Interviewer: How does a helical binder grip a site made of loops, where greasy side chains sit among polar groups and backbone that need hydrogen bonds once water is displaced? That is the problem posed by CDP-6-deoxy-L-threo-D-glycero-4-hexulose-3-dehydrase reductase from Gammaproteobacteria.

The target sequence, possibly just one domain, is: MSSPTITLRASGAQLSAAAGESCLLEILELHDVAVEYQCRSGYCGACRLKLLKGKVAYRQAPLAFVNDGEILPCCCMPLMDIELEI

The starting minibinder, 65 residues long, is: GREMERRIRRLLDALAAKARRIPGLTRDELYMAFTSNVEYIFGPKVDRRLMERLVEEKIDELLRQ

Co-folded model of the target and the binder:
Amino acid sequence: MSSPTITLRASGAQLSAAAGESCLLEILELHDVAVEYQCRSGYCGACRLKLLKGKVAYRQAPLAFVNDGEILPCCCMPLMDIELEI
Amino acid sequence: GREMERRIRRLLDALAAKARRIPGLTRDELYMAFTSNVEYIFGPKVDRRLMERLVEEKIDELLRQ
Repeated sequence: MSSPTITLRASGAQLSAAAGESCLLEILELHDVAVEYQCRSGYCGACRLKLLKGKVAYRQAPLAFVNDGEILPCCCMPLMDIELEI
Repeated sequence: GREMERRIRRLLDALAAKARRIPGLTRDELYMAFTSNVEYIFGPKVDRRLMERLVEEKIDELLRQ
């Protein structure tokens, strides 16, 4: 069973997790994808991204508000193959 | 305005309820979290002076408990 694939819409890049990442933001950072953040804990929402396809899971409900179709990469992991608007 | 203030207060009440479940948040973290989320919901046209005053009030209230 392979790790979920993260597809980036703008570039067409396809990323996958290496062992040890604890959140989607870390996966993106390991592949040199720039994402804004401040708290890295789900508090402020600076890292909000649009999720175009797939689903993610949060370890615990974040404090920050998130609209439908958005995710907080700093505190979630993909549940399946996903596509991000970036 | 009176309506804008009421809406911001409602949002801050919801944020404070969520924040109570997270021990150890500092004043700076609460300020960042609350202002960022109010700006996210109301957009760039939010009355910033009103928002900042209400955020400070809510944080004061939260930290007294």

Designer: Every structure and outcome here is computed, and none comes from a binding measurement. Each trial is compared with the parent sequence, meaning the best design so far. Swaps are always in the binder.

Interviewer: What does I22F do, in the loop after helix 1?

Designer: It makes a better predicted binder. Isoleucine lies against the target's Y43 and L63, whereas phenylalanine keeps L63 and trades Y43 for Q60 and P62. The broad ring probably suits the flat face of proline. Binder K18 also gains contact with target F65, and F22 enters the parent sequence.

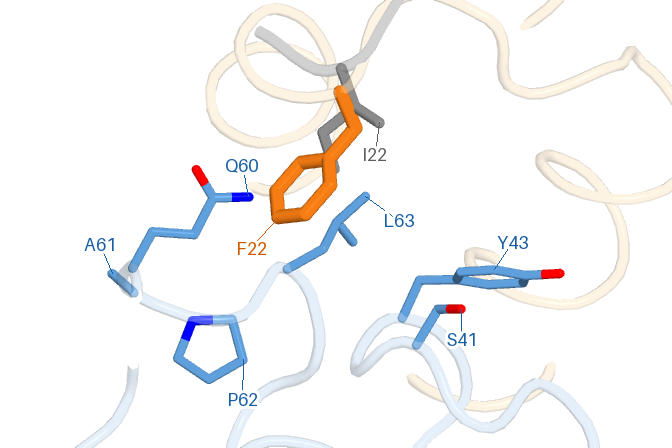
I22F, with the old side chain gray, the new one orange and target residues, including Y43, Q60, P62 and L63, blue. These views use one predicted model apiece and draw its polar contacts as dashes; the description keeps to bonds found in a majority of the models.

Interviewer: And Y40L, on helix 2?

Designer: That is a far poorer predicted binder. Tyrosine rests against the target's R48, F65 and N67 and hydrogen-bonds to N67 and E70. With leucine, no reliable binding arrangement emerges. It lacks both the ring and the hydroxyl, and either loss could matter.

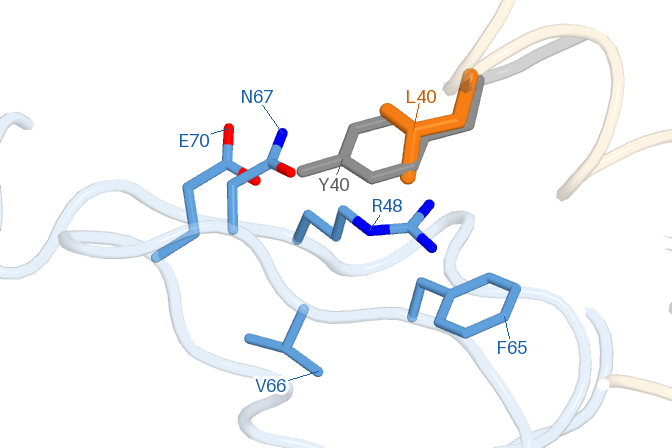
Y40L beside target R48, F65, N67 and E70.

Interviewer: What about F22I/Y40L?

Designer: Again a much poorer predicted binder, with no dependable placement on the target. Returning to the original loop residue does not compensate for removing the tyrosine, so F22 and Y40 stay.

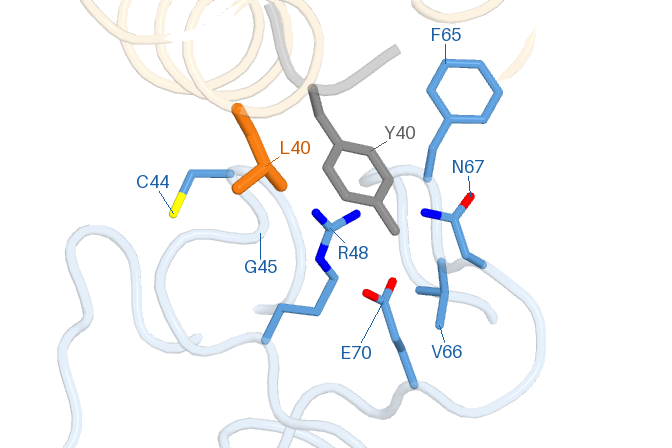
Y40L with target C44, R48, F65, N67 and E70.

Interviewer: How does E3N/A17E/I41V fare?

Designer: As a predicted binder, it is about level with the parent sequence, which stays unchanged. Binder positions 3 and 17, on helix 1, make no lasting target contact before or after. On helix 2, isoleucine leans on target F65 while the shorter valine only grazes it, suggesting that this contact contributes little.

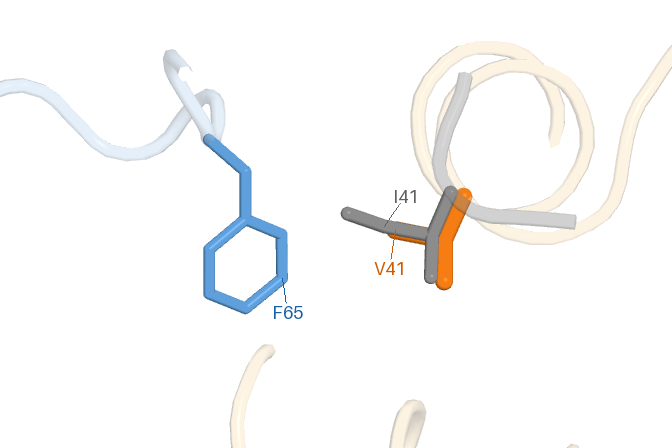
I41V next to target F65.

Interviewer: What happens with K18R, on helix 1?

Designer: The result is a better predicted binder. Both side chains lie along the target's L63 and F65, but lysine hydrogen-bonds to the target backbone at P62, and arginine does so at L63 and A64. Its wide guanidinium group plausibly bridges neighboring carbonyls better. Binder A14 also gains contact with target F65, and binder R21 bonds to the backbone of target P62. R18 is carried forward.

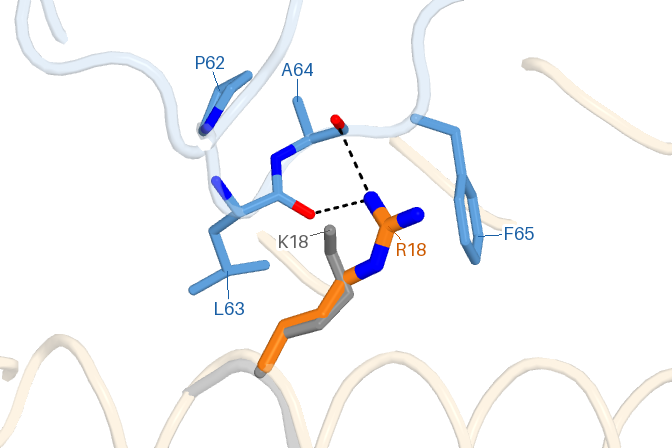
K18R alongside target P62, L63, A64 and F65.

Interviewer: And A33M, on helix 2?

Designer: A far poorer predicted binder. Methionine keeps alanine's contact with target Y43 and adds L63, but binder A14 loses target F65 and binder R21 loses target A61. The longer side chain may act as a wedge, gaining a contact locally while displacing helix 1.

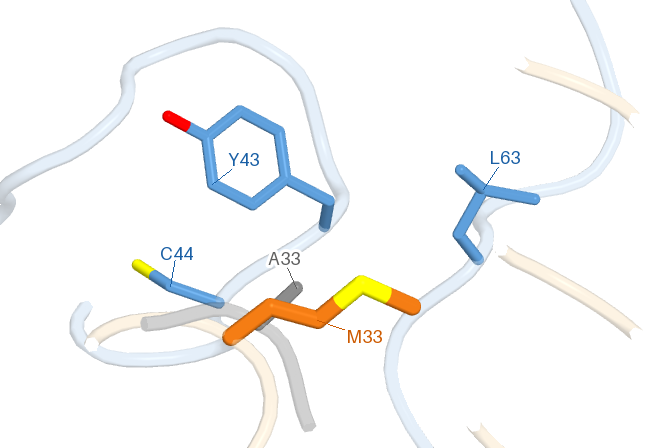
A33M near target Y43, C44 and L63.

Interviewer: What comes of N37R/Y40H/I41E, all on helix 2?

Designer: This trial gives a much poorer predicted binder, whose position on the target is uncertain. Binder N37 ordinarily hydrogen-bonds to the target's R48 and to its backbone at Y43 and F65. Arginine there could crowd the site and repel R48, histidine lacks tyrosine's reach, and glutamate puts a charge where isoleucine met target F65. Their effects cannot be separated.

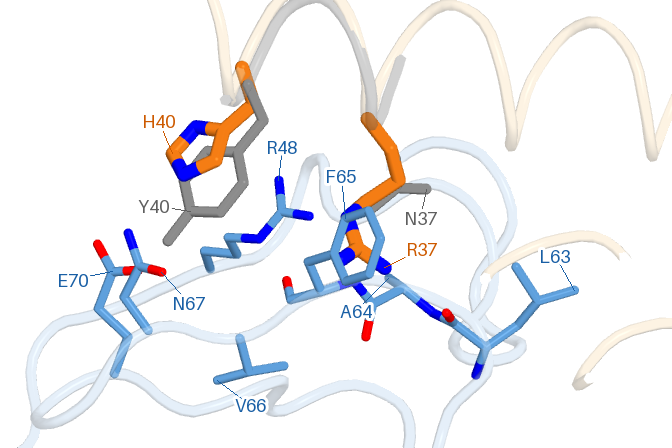
Y40H and N37R, laid onto the earlier design's pose, with target R48, F65, N67 and E70.

Interviewer: And L15S/L25W/Y40A?

Designer: It too is a far poorer predicted binder, and no trustworthy complex emerges. In the parent sequence, L15 on helix 1 meets target F65, and L25 in the loop meets target Y43. Given Y40L, losing the tyrosine might suffice to explain this, so the trial says little about either leucine.

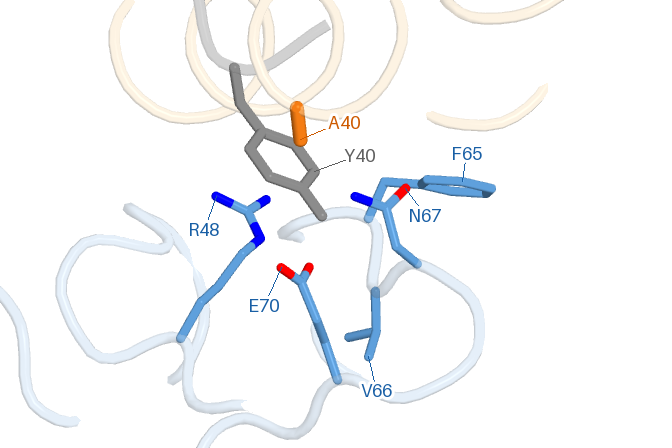
Y40A facing target R48, F65, N67 and E70.

Interviewer: Where does R21M/M32Y/N37F land?

Designer: As a much poorer predicted binder that cannot be placed with confidence. Binder R21, on helix 1, bonds to the target backbone at A61 and P62, and binder M32, on helix 2, touches target Y43 and C44. The new side chains at 21 and 37 cannot replace the old hydrogen bonds, a likely cause, though tyrosine's bulk may contribute.

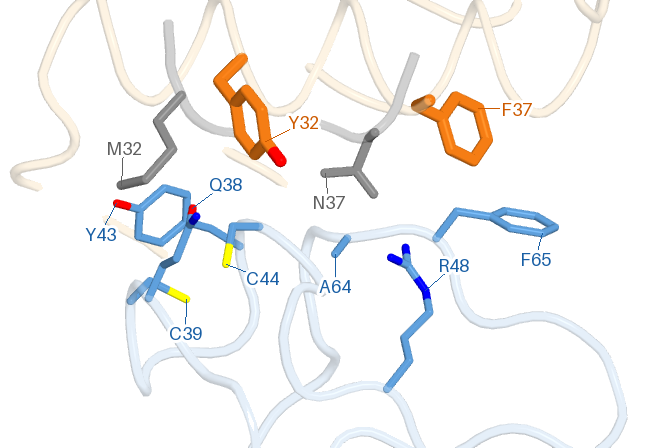
N37F and M32Y among target Q38, Y43, C44, R48 and F65.

Interviewer: What about R21T by itself?

Designer: That makes a poorer predicted binder. Arginine rests on target A61 and bonds to the backbone there and at P62, while threonine merely brushes target Q60. Binder F22 also loses its contact with that glutamine. Threonine can donate a hydrogen bond, but it seems too short to do so here.

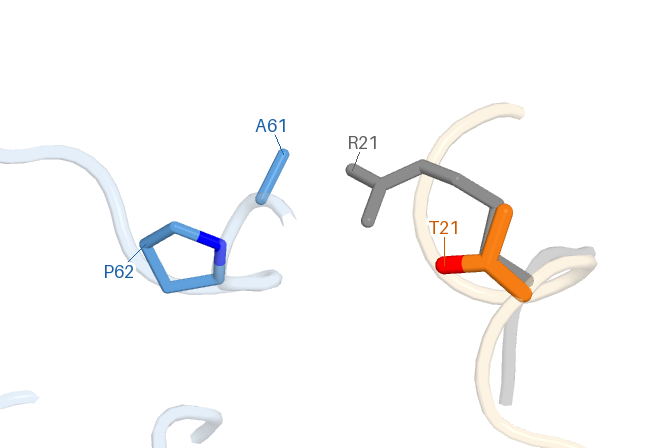
R21T beside target A61 and P62.

Interviewer: How about R18M/N37D?

Designer: The pair yields a far poorer predicted binder, without a settled binding arrangement. Methionine cannot make arginine's bonds to the backbone of target L63 and A64. Aspartate has asparagine's shape and might attract target R48, but it lacks the amide donor. Lost donors are a plausible cause, though neither swap is isolated.

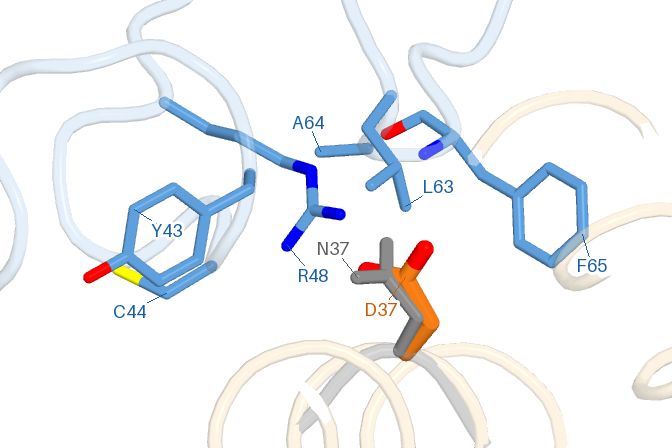
N37D, laid onto the earlier design's pose, near target Y43, R48, A64 and F65.

Interviewer: And L11A/M32H?

Designer: This is a better predicted binder, and both swaps join the parent sequence. On helix 1, alanine still touches target F65, as leucine does. Histidine keeps methionine's contact with target C44, gives up Y43 and hydrogen-bonds to target Q38. That new bond is an appealing explanation, but the smaller residue at 11 may also help.

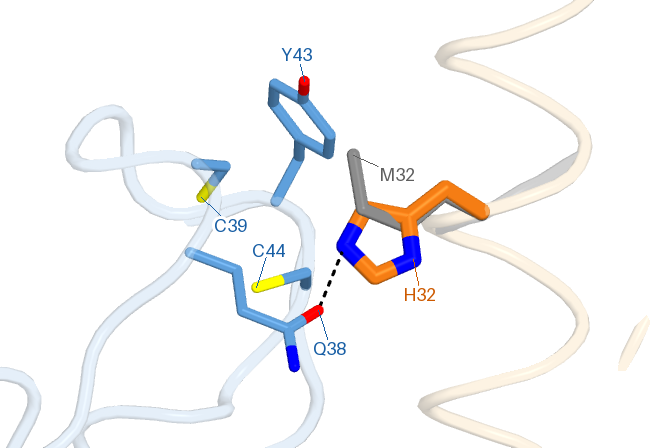
M32H with target Q38, Y43 and C44.

Interviewer: What does L15M/R18K/F22N do?

Designer: It produces a much poorer predicted binder. Methionine adds target L63 to its F65 contact, and binder Y40 picks up target V66. However, lysine bonds to the target backbone at P62 instead of L63 and A64, and asparagine only skims Q60, leaving P62 and L63. Binder A14 and R21 also lose target F65 and A61, respectively. Undoing the earlier gains at 18 and 22 probably outweighs the additions.

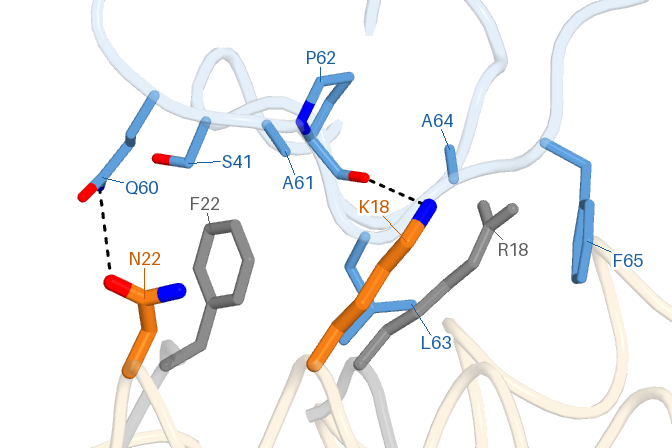
R18K and F22N along target Q60, P62, L63, A64 and F65.

Interviewer: And A14I/G43R?

Designer: Neither a clearly better nor a clearly poorer predicted binder, so the parent sequence stands. On helix 1, isoleucine touches target F65 just as alanine does. In the loop after helix 2, arginine makes glancing contact with target N67, where glycine has no steady partner. Binder L15 also reaches target L63, yet these additions bring no evident benefit.

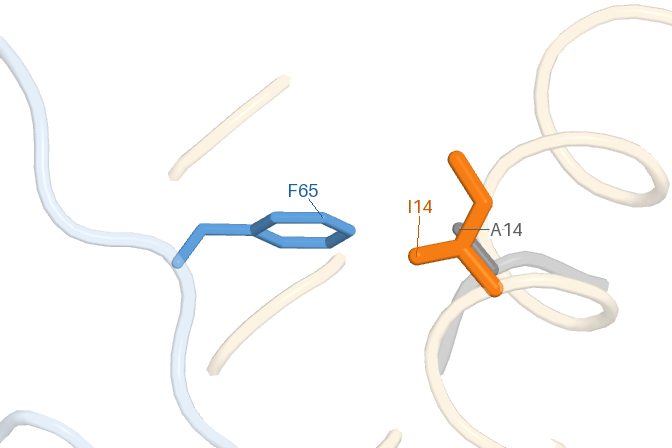
A14I beside target F65.

Interviewer: How does L15W/R21L turn out?

Designer: It is a far poorer predicted binder, with no reliable fit to the target. Tryptophan may be too bulky where leucine meets target F65, and leucine at 21 cannot bond to the backbone of target A61 and P62. The latter echoes R21T, but either swap could be responsible.

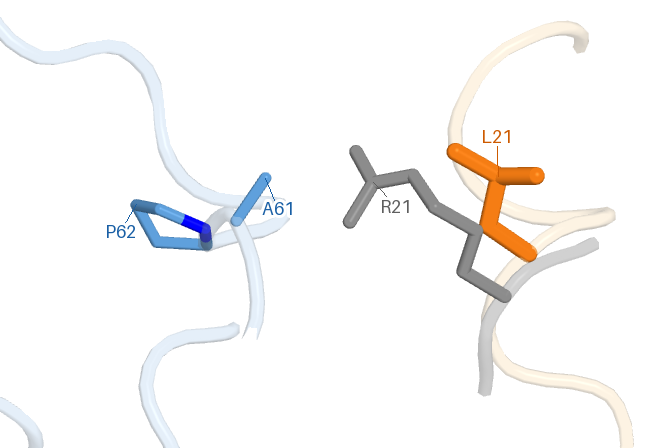
R21L near target A61 and P62.

Interviewer: What about R18F alone?

Designer: That swap leaves a much poorer predicted binder, and its placement is unresolved. Phenylalanine could in principle cover target L63 and F65, but it cannot reproduce arginine's bonds to the target backbone. Together with the lysine and methionine variants, this suggests that position 18 needs a long hydrogen-bond donor.

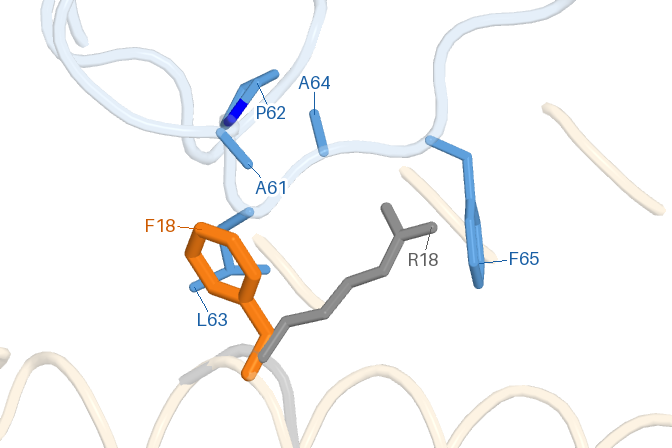
R18F, laid onto the earlier design's pose, with target P62, L63, A64 and F65.

Interviewer: And I41A/F42M/D60E?

Designer: A better predicted binder results, and all three swaps are kept. Alanine retains isoleucine's contact with target F65. Binder positions 42, on helix 2, and 60, on helix 3, have no persistent target contact before or after. The contacts do not explain the gain, and no single swap can take the credit.

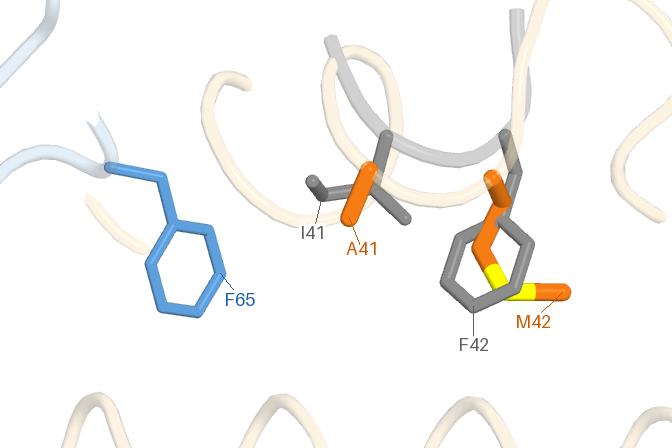
I41A and F42M with target F65.

Interviewer: Which design is best overall?

Designer: The one carrying L11A/K18R/I22F/M32H/I41A/F42M/D60E. It is a far better predicted binder than the start, and its interface is modelled with confidence.

Its sequence is: GREMERRIRRALDALAARARRFPGLTRDELYHAFTSNVEYAMGPKVDRRLMERLVEEKIEELLRQ

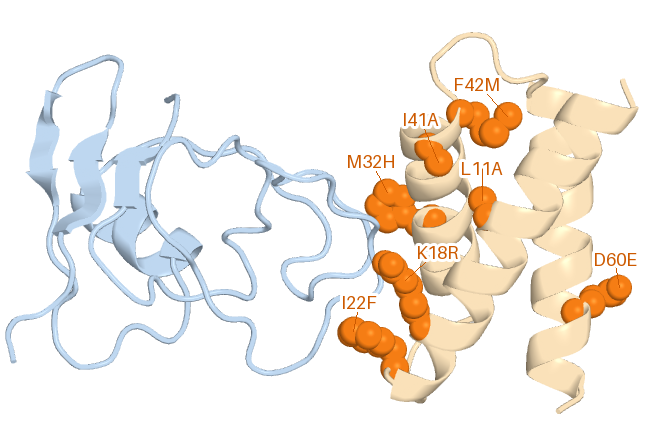
The whole final complex, with the target pale blue, the binder pale orange and side chains that differ from the start as orange spheres.

Interviewer: So what does this target want from a binder?

Designer: The predictions favor hydrogen bonds to its loop backbone, with nonpolar contact around them. On the binder, that means arginines at 18 and 21 to reach the target stretch from A61 to A64, and phenylalanine at 22 against target P62 and L63. On helix 2, they favor tyrosine at 40, lying against target R48 and F65 while bonding to N67 and E70. A compact amide at 37 and a histidine at 32, facing target Q38, also appear suitable, though those positions change only alongside others.

Around target F65, modest nonpolar side chains suffice: binder A11, A14, L15 and A41. Binder position 33, against target Y43, seems best kept small. The predictions argue against adding bulk there, replacing the tyrosine at 40, or putting short or purely greasy side chains where the arginines reach the target backbone.